# Fitting a nanobody to Enhancer of rudimentary homolog

How does a binder cover a surface where oily and charged side chains lie side by side? This site on the target, Enhancer of rudimentary homolog, consists mostly of strands that display aromatic and aliphatic residues next to acidic ones. Burying the oily groups is favorable, but taking water away from an acid carries a cost.

Target sequence: MAQRHTIILIQPTTNRATRTFMDYESVPAAMDGICGQFEKRLKEANPNLRNITYDVSDLYKYIEALTDLSALVFDPAILAYAPFDRSWIKQQAFQRLKRLAKN

Starting nanobody: ELQLVESGGGLVQAGGSLTVSCAASGRTIGNMVVGWSRQAPGKERELVAGIILNGKIVYADTVKGRFTISRDNAKNTLYLQMNSLKPEDTAMYYCAAQETDDVHNPKHYWGQGTQVTVSG

All structures and binding effects here come from computation, not measurement. Numbering runs sequentially along each chain rather than following an antibody scheme, and residues belong to the nanobody unless assigned to the target. Each design is made from and compared with the current lead, initially the starting nanobody.

## Design 1: H108F

What is the verdict on H108F?

Result: Detrimental to predicted binding. His108 in CDR3 rests against target Ala80. Phenylalanine keeps a ring but gives up the nitrogens that can hydrogen-bond, which may matter here. The variant has no reliable bound model, so its contacts are unknown.

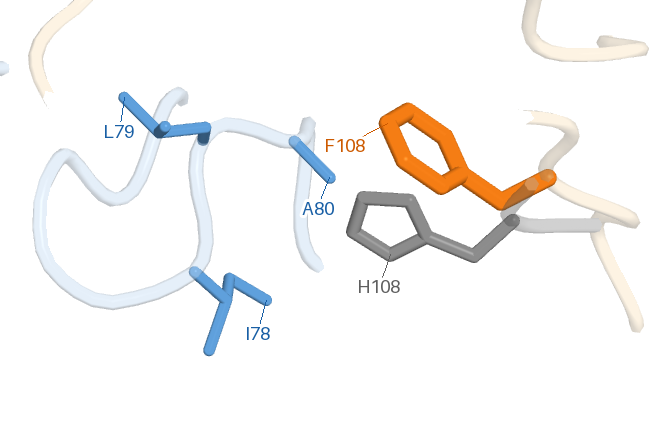
H108F is shown with the old side chain in gray, the new one in orange, and target Ile78, Leu79 and Ala80 in blue. The close-ups each come from a single predicted structure, whose polar contacts are dashed; the description keeps to bonds found in a majority of the models.

## Design 2: Q98I

Might the Q98I variant be expected to bind more poorly?

Result: Yes, far poorer binding is expected. Gln98 in CDR3 lies against target Ala80 and Tyr81 and hydrogen-bonds to that tyrosine's backbone. An isoleucine side chain cannot make this bond, a likely reason for the loss, though the variant's placement is uncertain.

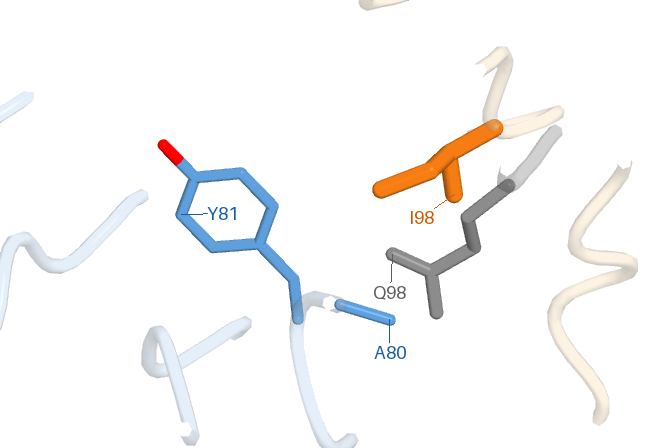
Q98I is shown with target Ala80 and Tyr81.

## Design 3: H108V

Is binding tighter or looser after H108V?

Result: Looser, by prediction. Valine puts a branched hydrocarbon where histidine meets target Ala80, and no dependable complex emerges. Together with H108F, this suggests that extra hydrophobicity does not suit the position.

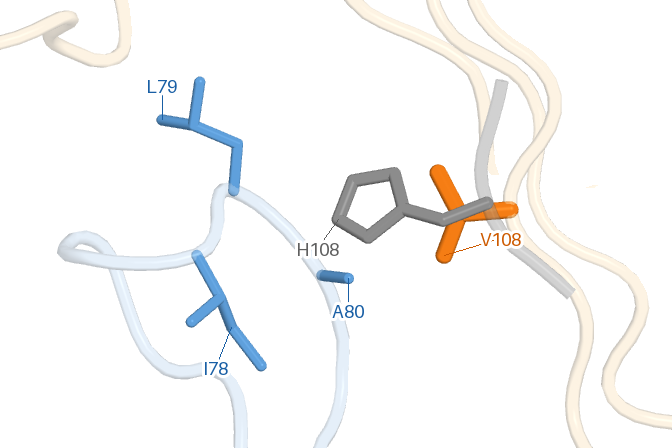
H108V is shown with target Ile78, Leu79 and Ala80.

## Design 4: V33S, G35N and I52L

Does this variant bind less well than the current lead?

Result: Yes, it is predicted to bind less well. In CDR1, Val33 touches target Tyr81 and Gly35 grazes target Leu79, while Ile52 in CDR2 meets target His5, Phe74 and Tyr81. Polar replacements may suit this oily patch poorly, but the new geometry is unresolved and the effects cannot be separated.

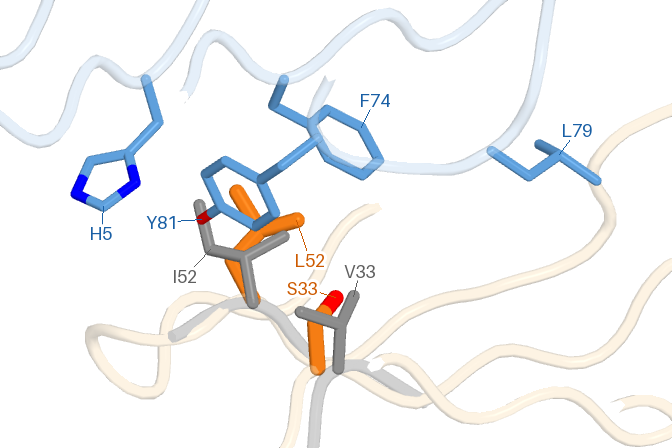
I52L and V33S are shown with target His5, Phe74, Leu79 and Tyr81.

## Design 5: G50V, I52V and P106W

Do these substitutions bring a gain, a loss or no change?

Result: A predicted loss. They add bulk at Gly50 in CDR2, beside target Leu79, shorten Ile52, and put a large ring where Pro106 in CDR3 meets target Pro83. Crowding or lost packing could be responsible, and there is no trustworthy structure to decide between them.

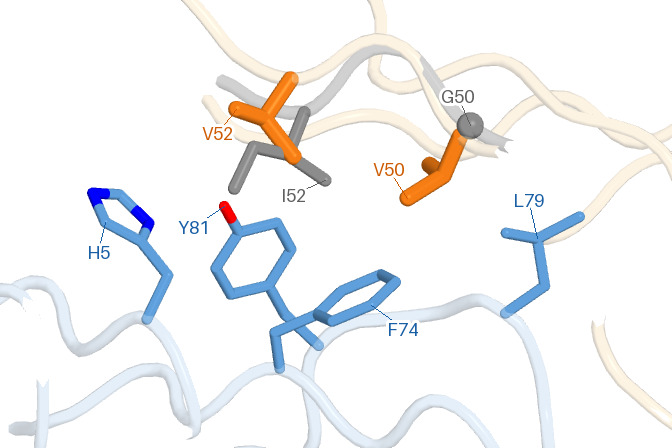
I52V and G50V are laid onto the lead's pose beside target His5, Phe74, Leu79 and Tyr81.

## Design 6: I52G

Should we expect I52G to leave binding intact, or change it?

Result: Expect a large change for the worse. Glycine removes the side chain that reaches target His5, Phe74 and Tyr81, and the variant cannot be placed with confidence. Lost packing and a floppier CDR2 are both plausible causes.

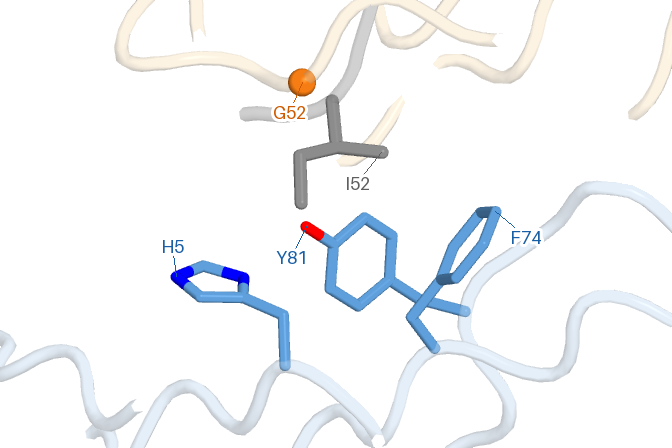
I52G is laid onto the lead's pose beside target His5, Phe74 and Tyr81.

## Design 7: H104R

What is the verdict on H104R?

Result: Beneficial in the prediction, so this becomes the current lead. His104 in CDR3 only brushes target Asp68, Ser70 and Pro83, and arginine keeps just the light touch on that proline. Elsewhere, Asn54 gains packing against target Asp23. A positive charge may suit the acidic neighborhood, but no new salt bridge appears, and the local contacts do not explain the gain.

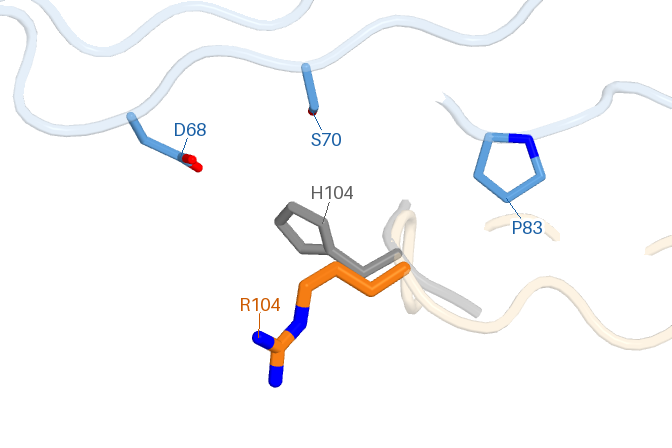
H104R is shown with target Asp68, Ser70 and Pro83.

## Design 8: L53V, Q98Y and V103W

Might this combination be expected to bind more poorly?

Result: Yes, much poorer binding is expected. Leu53 in CDR2 lies against target Ile7 and Tyr81, and Val103 in CDR3 against target Leu9 and Leu72. The design shrinks the first, enlarges the second and replaces the hydrogen-bonding Gln98. Any of these could hurt, and the resulting arrangement is uncertain.

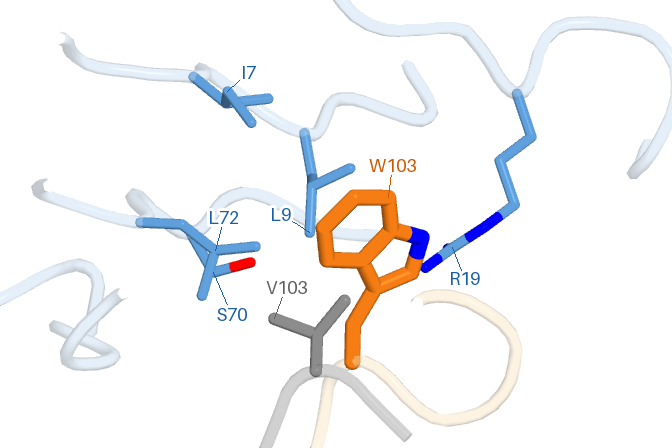
V103W is shown with target Ile7, Leu9, Arg19, Ser70 and Leu72.

## Design 9: G35V, L53S and Q98M

Is binding tighter or looser after these substitutions?

Result: Far looser, as computed. Serine offers little to cover target Ile7 and Tyr81, methionine lacks the amide that bonds to the target backbone, and valine adds bulk near target Leu79. With no reliable complex and several changes at once, each remains only a possible cause.

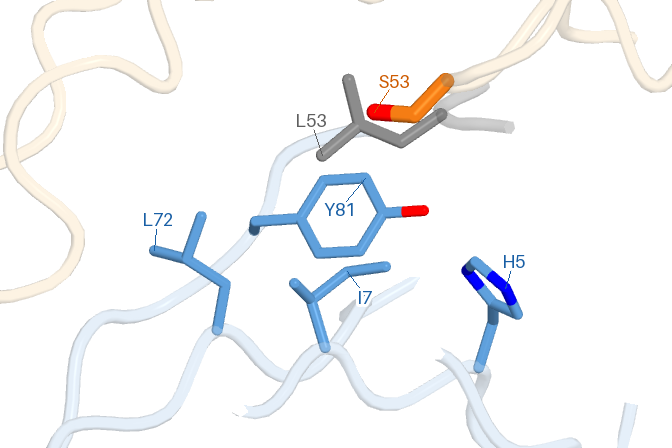
L53S is laid onto the lead's pose beside target His5, Ile7, Leu72 and Tyr81.

## Design 10: I52L

Does the I52L variant bind less well than the current lead?

Result: Yes, far less well in the prediction. Leucine meets the same target residues as isoleucine: His5, Phe74 and Tyr81. Elsewhere, His108 loses its contact with target Ile78. Moving the side chain's branch may shift how the nanobody sits, but the contacts hardly explain so large a drop.

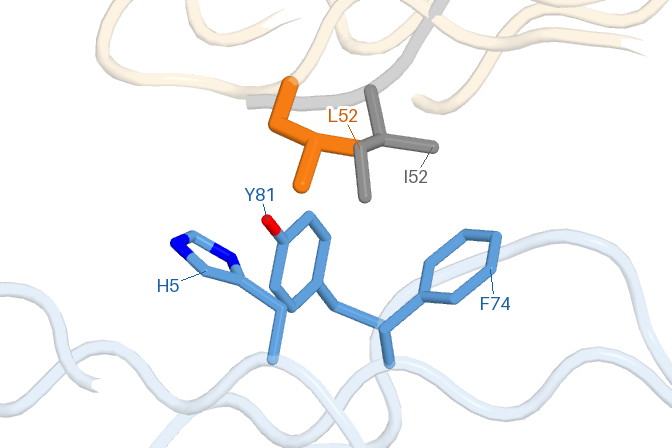
I52L is shown with target His5, Phe74 and Tyr81.

## Design 11: I52L, N54F and R104H

Does this combination bring a gain, a loss or no change?

Result: A predicted gain, and all three substitutions pass into the current lead. In CDR2, Asn54 hydrogen-bonds to target Asp23. Phe54 gives up that bond but stays against the aspartate and reaches target Ile7 and Phe21. Val103 also picks up target Phe21. Leu52 keeps target Phe74 and Tyr81 while losing target His5, and the restored His104 again skims target Asp68, Ser70 and Pro83.

Burial of more oily surface by Phe54 is an appealing explanation, since I52L alone is unfavorable and R104H undoes a gain. However, no design tests N54F alone, and the substitutions may depend on one another.

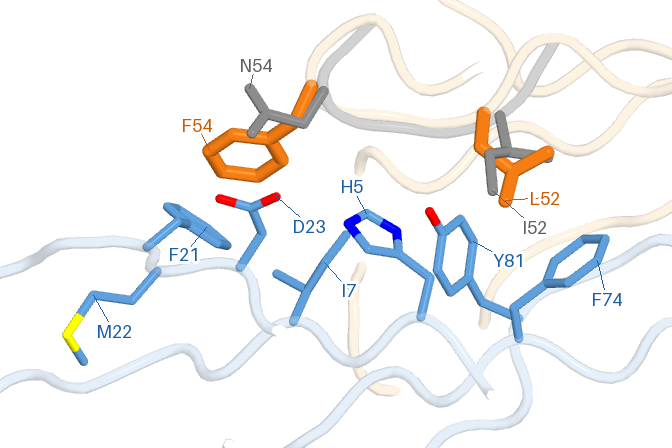
N54F and I52L are shown with target His5, Ile7, Phe21, Met22, Asp23, Phe74 and Tyr81.

## Design 12: G35E

Should we expect G35E to leave binding intact, or change it?

Result: Expect it to become much worse. Gly35 has only a glancing contact with target Leu79, but a glycine can matter for the room it leaves. Glutamate probably forces bulk and charge into a tight, oily space, although no dependable structure confirms this.

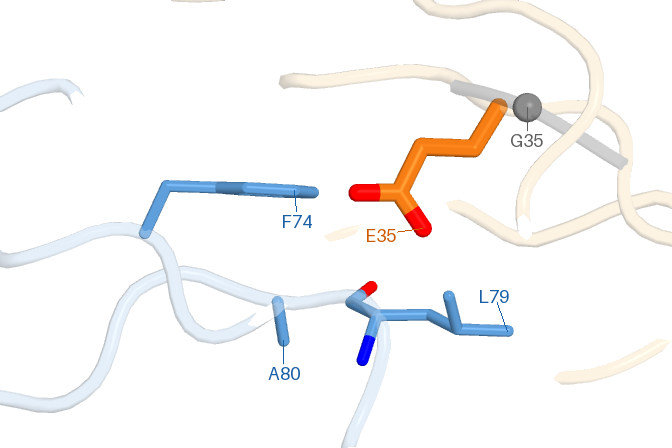
G35E is shown with target Phe74, Leu79 and Ala80.

## Design 13: H108S

What is the verdict on H108S?

Result: Beneficial to computed binding, making this the current lead. Before the change, His108 touches target Ile78 and Ala80 and hydrogen-bonds to that isoleucine's backbone. Serine retains only a faint contact with target Ala80, yet framework Trp110 now meets target Leu79, and Phe54 reaches target Met22. A small polar residue may let the wider interface settle in a way that phenylalanine and valine, tried in the starting nanobody, do not.

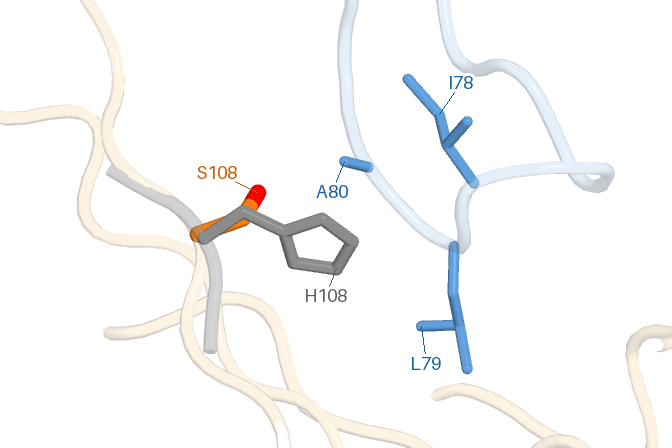
H108S is shown with target Ile78, Leu79 and Ala80.

## Design 14: L52Y

Might the L52Y variant be expected to bind more poorly?

Result: Yes, far poorer binding is expected. Tyrosine touches target Phe74 and Tyr81, as leucine does, but Phe54 loses target Met22 and Trp110 loses target Leu79. The larger ring may prop the surfaces apart.

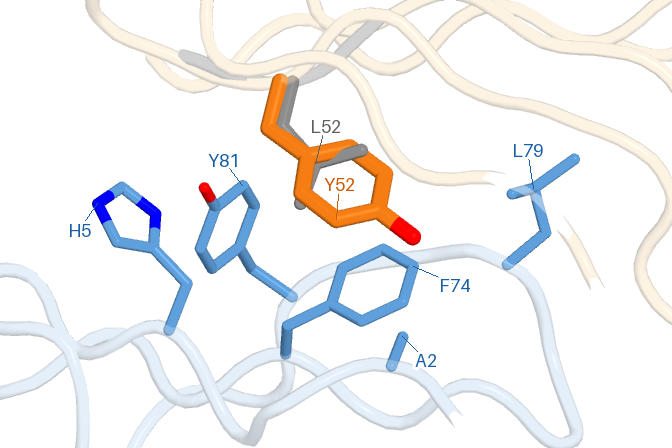
L52Y is shown with target Ala2, His5, Phe74, Leu79 and Tyr81.

## Design 15: G35E, L53P and F54K

Is binding tighter or looser with this combination?

Result: Predicted to be far looser, with no convincing bound arrangement. G35E is already damaging alone. In addition, proline could disturb the hydrogen bond between the Leu53 backbone and target Tyr81, and lysine puts a charge where Phe54 covers target Ile7, Phe21 and Met22. Their separate costs are unknown.

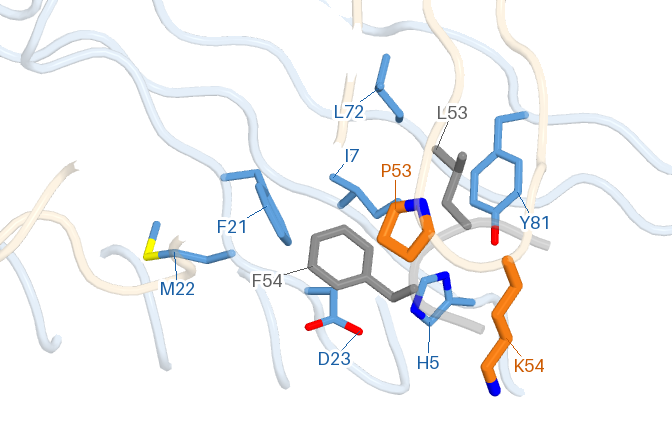
L53P and F54K are shown with target His5, Ile7, Phe21, Met22, Asp23, Leu72 and Tyr81.

## Design 16: V33E, G35Y and T100S

Does this variant bind less well than the current lead?

Result: Yes, much less well, as modelled. It places an acid beside target Tyr81, replaces Gly35 with a large ring, and trims a methyl group from Thr100, a CDR3 contact for target Leu72. Buried charge and crowding are plausible, but the new contacts cannot be established.

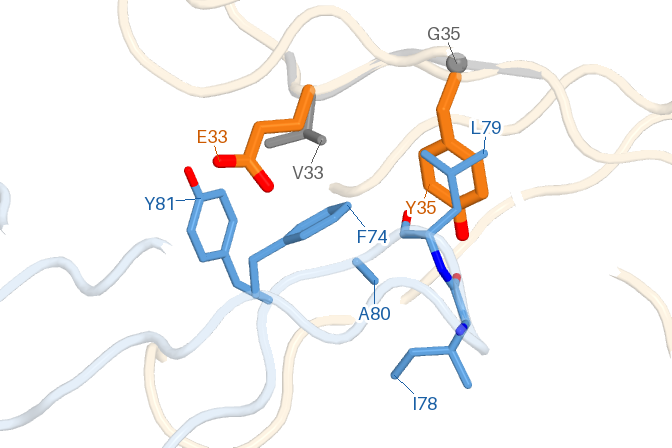
V33E and G35Y are laid onto the lead's pose beside target Phe74, Ile78, Leu79, Ala80 and Tyr81.

## Design 17: D101S

Does D101S bring a gain, a loss or no change?

Result: Essentially no predicted change, so the current lead keeps Asp101. Neither side chain at this CDR3 position makes lasting contact with the target, which probably explains the tolerance.

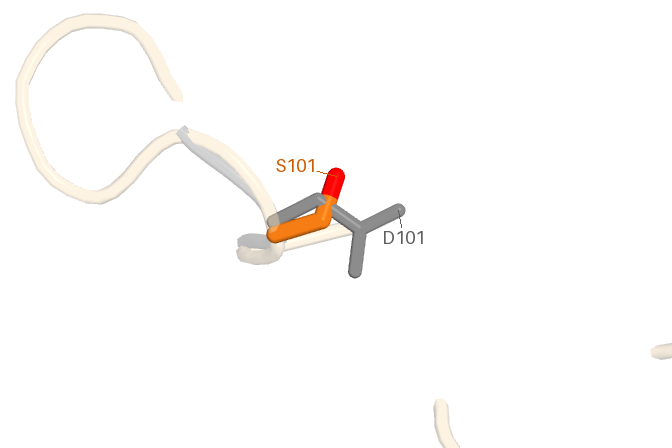
D101S is shown with no target residue near enough to draw.

## What this target wants from a binder

Design 13 is the best overall and is predicted to bind far better than the start, with a confidently modelled interface. Its net substitutions are I52L, N54F and H108S.

Final nanobody: ELQLVESGGGLVQAGGSLTVSCAASGRTIGNMVVGWSRQAPGKERELVAGILLFGKIVYADTVKGRFTISRDNAKNTLYLQMNSLKPEDTAMYYCAAQETDDVHNPKSYWGQGTQVTVSG

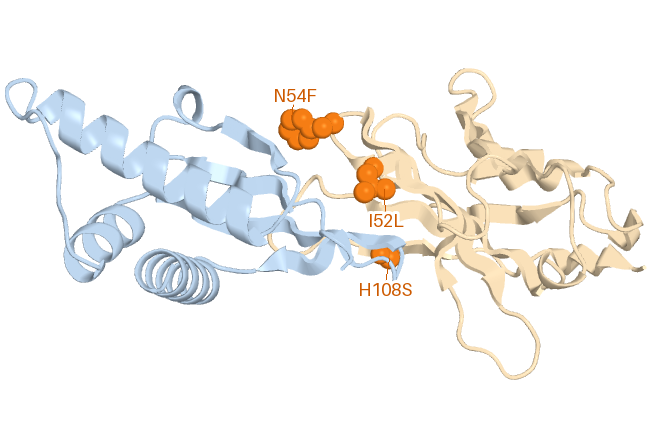
The final complex is shown with the target in pale blue, the nanobody in pale orange, and side chains that differ from the start as orange spheres.

The predictions favor hydrophobic cover around target Tyr81, supplied by Val33, Leu52 and Leu53, with aromatic Phe54 extending over target Ile7, Phe21 and Met22. Position 52 appears to need a medium aliphatic side chain, with the choice of isoleucine or leucine depending on the accompanying residues. Thr100 and Val103 cover target Leu72, Pro106 meets target Pro83, and framework Leu47 and Trp110 meet target Leu79.

Among polar contacts, the bond from Gln98 to the backbone of target Tyr81 has the best support. The final model also pairs Lys56 with target Glu25 and His104 with target Asp68, although Lys56 is never varied and arginine fares better at 104 in an earlier lead.

The predictions favor small residues at two positions: glycine at 35 and serine at 108. They disfavor bulk or charge at 35, glycine or tyrosine at 52, loss of the amide at 98, and hydrophobic side chains at 108.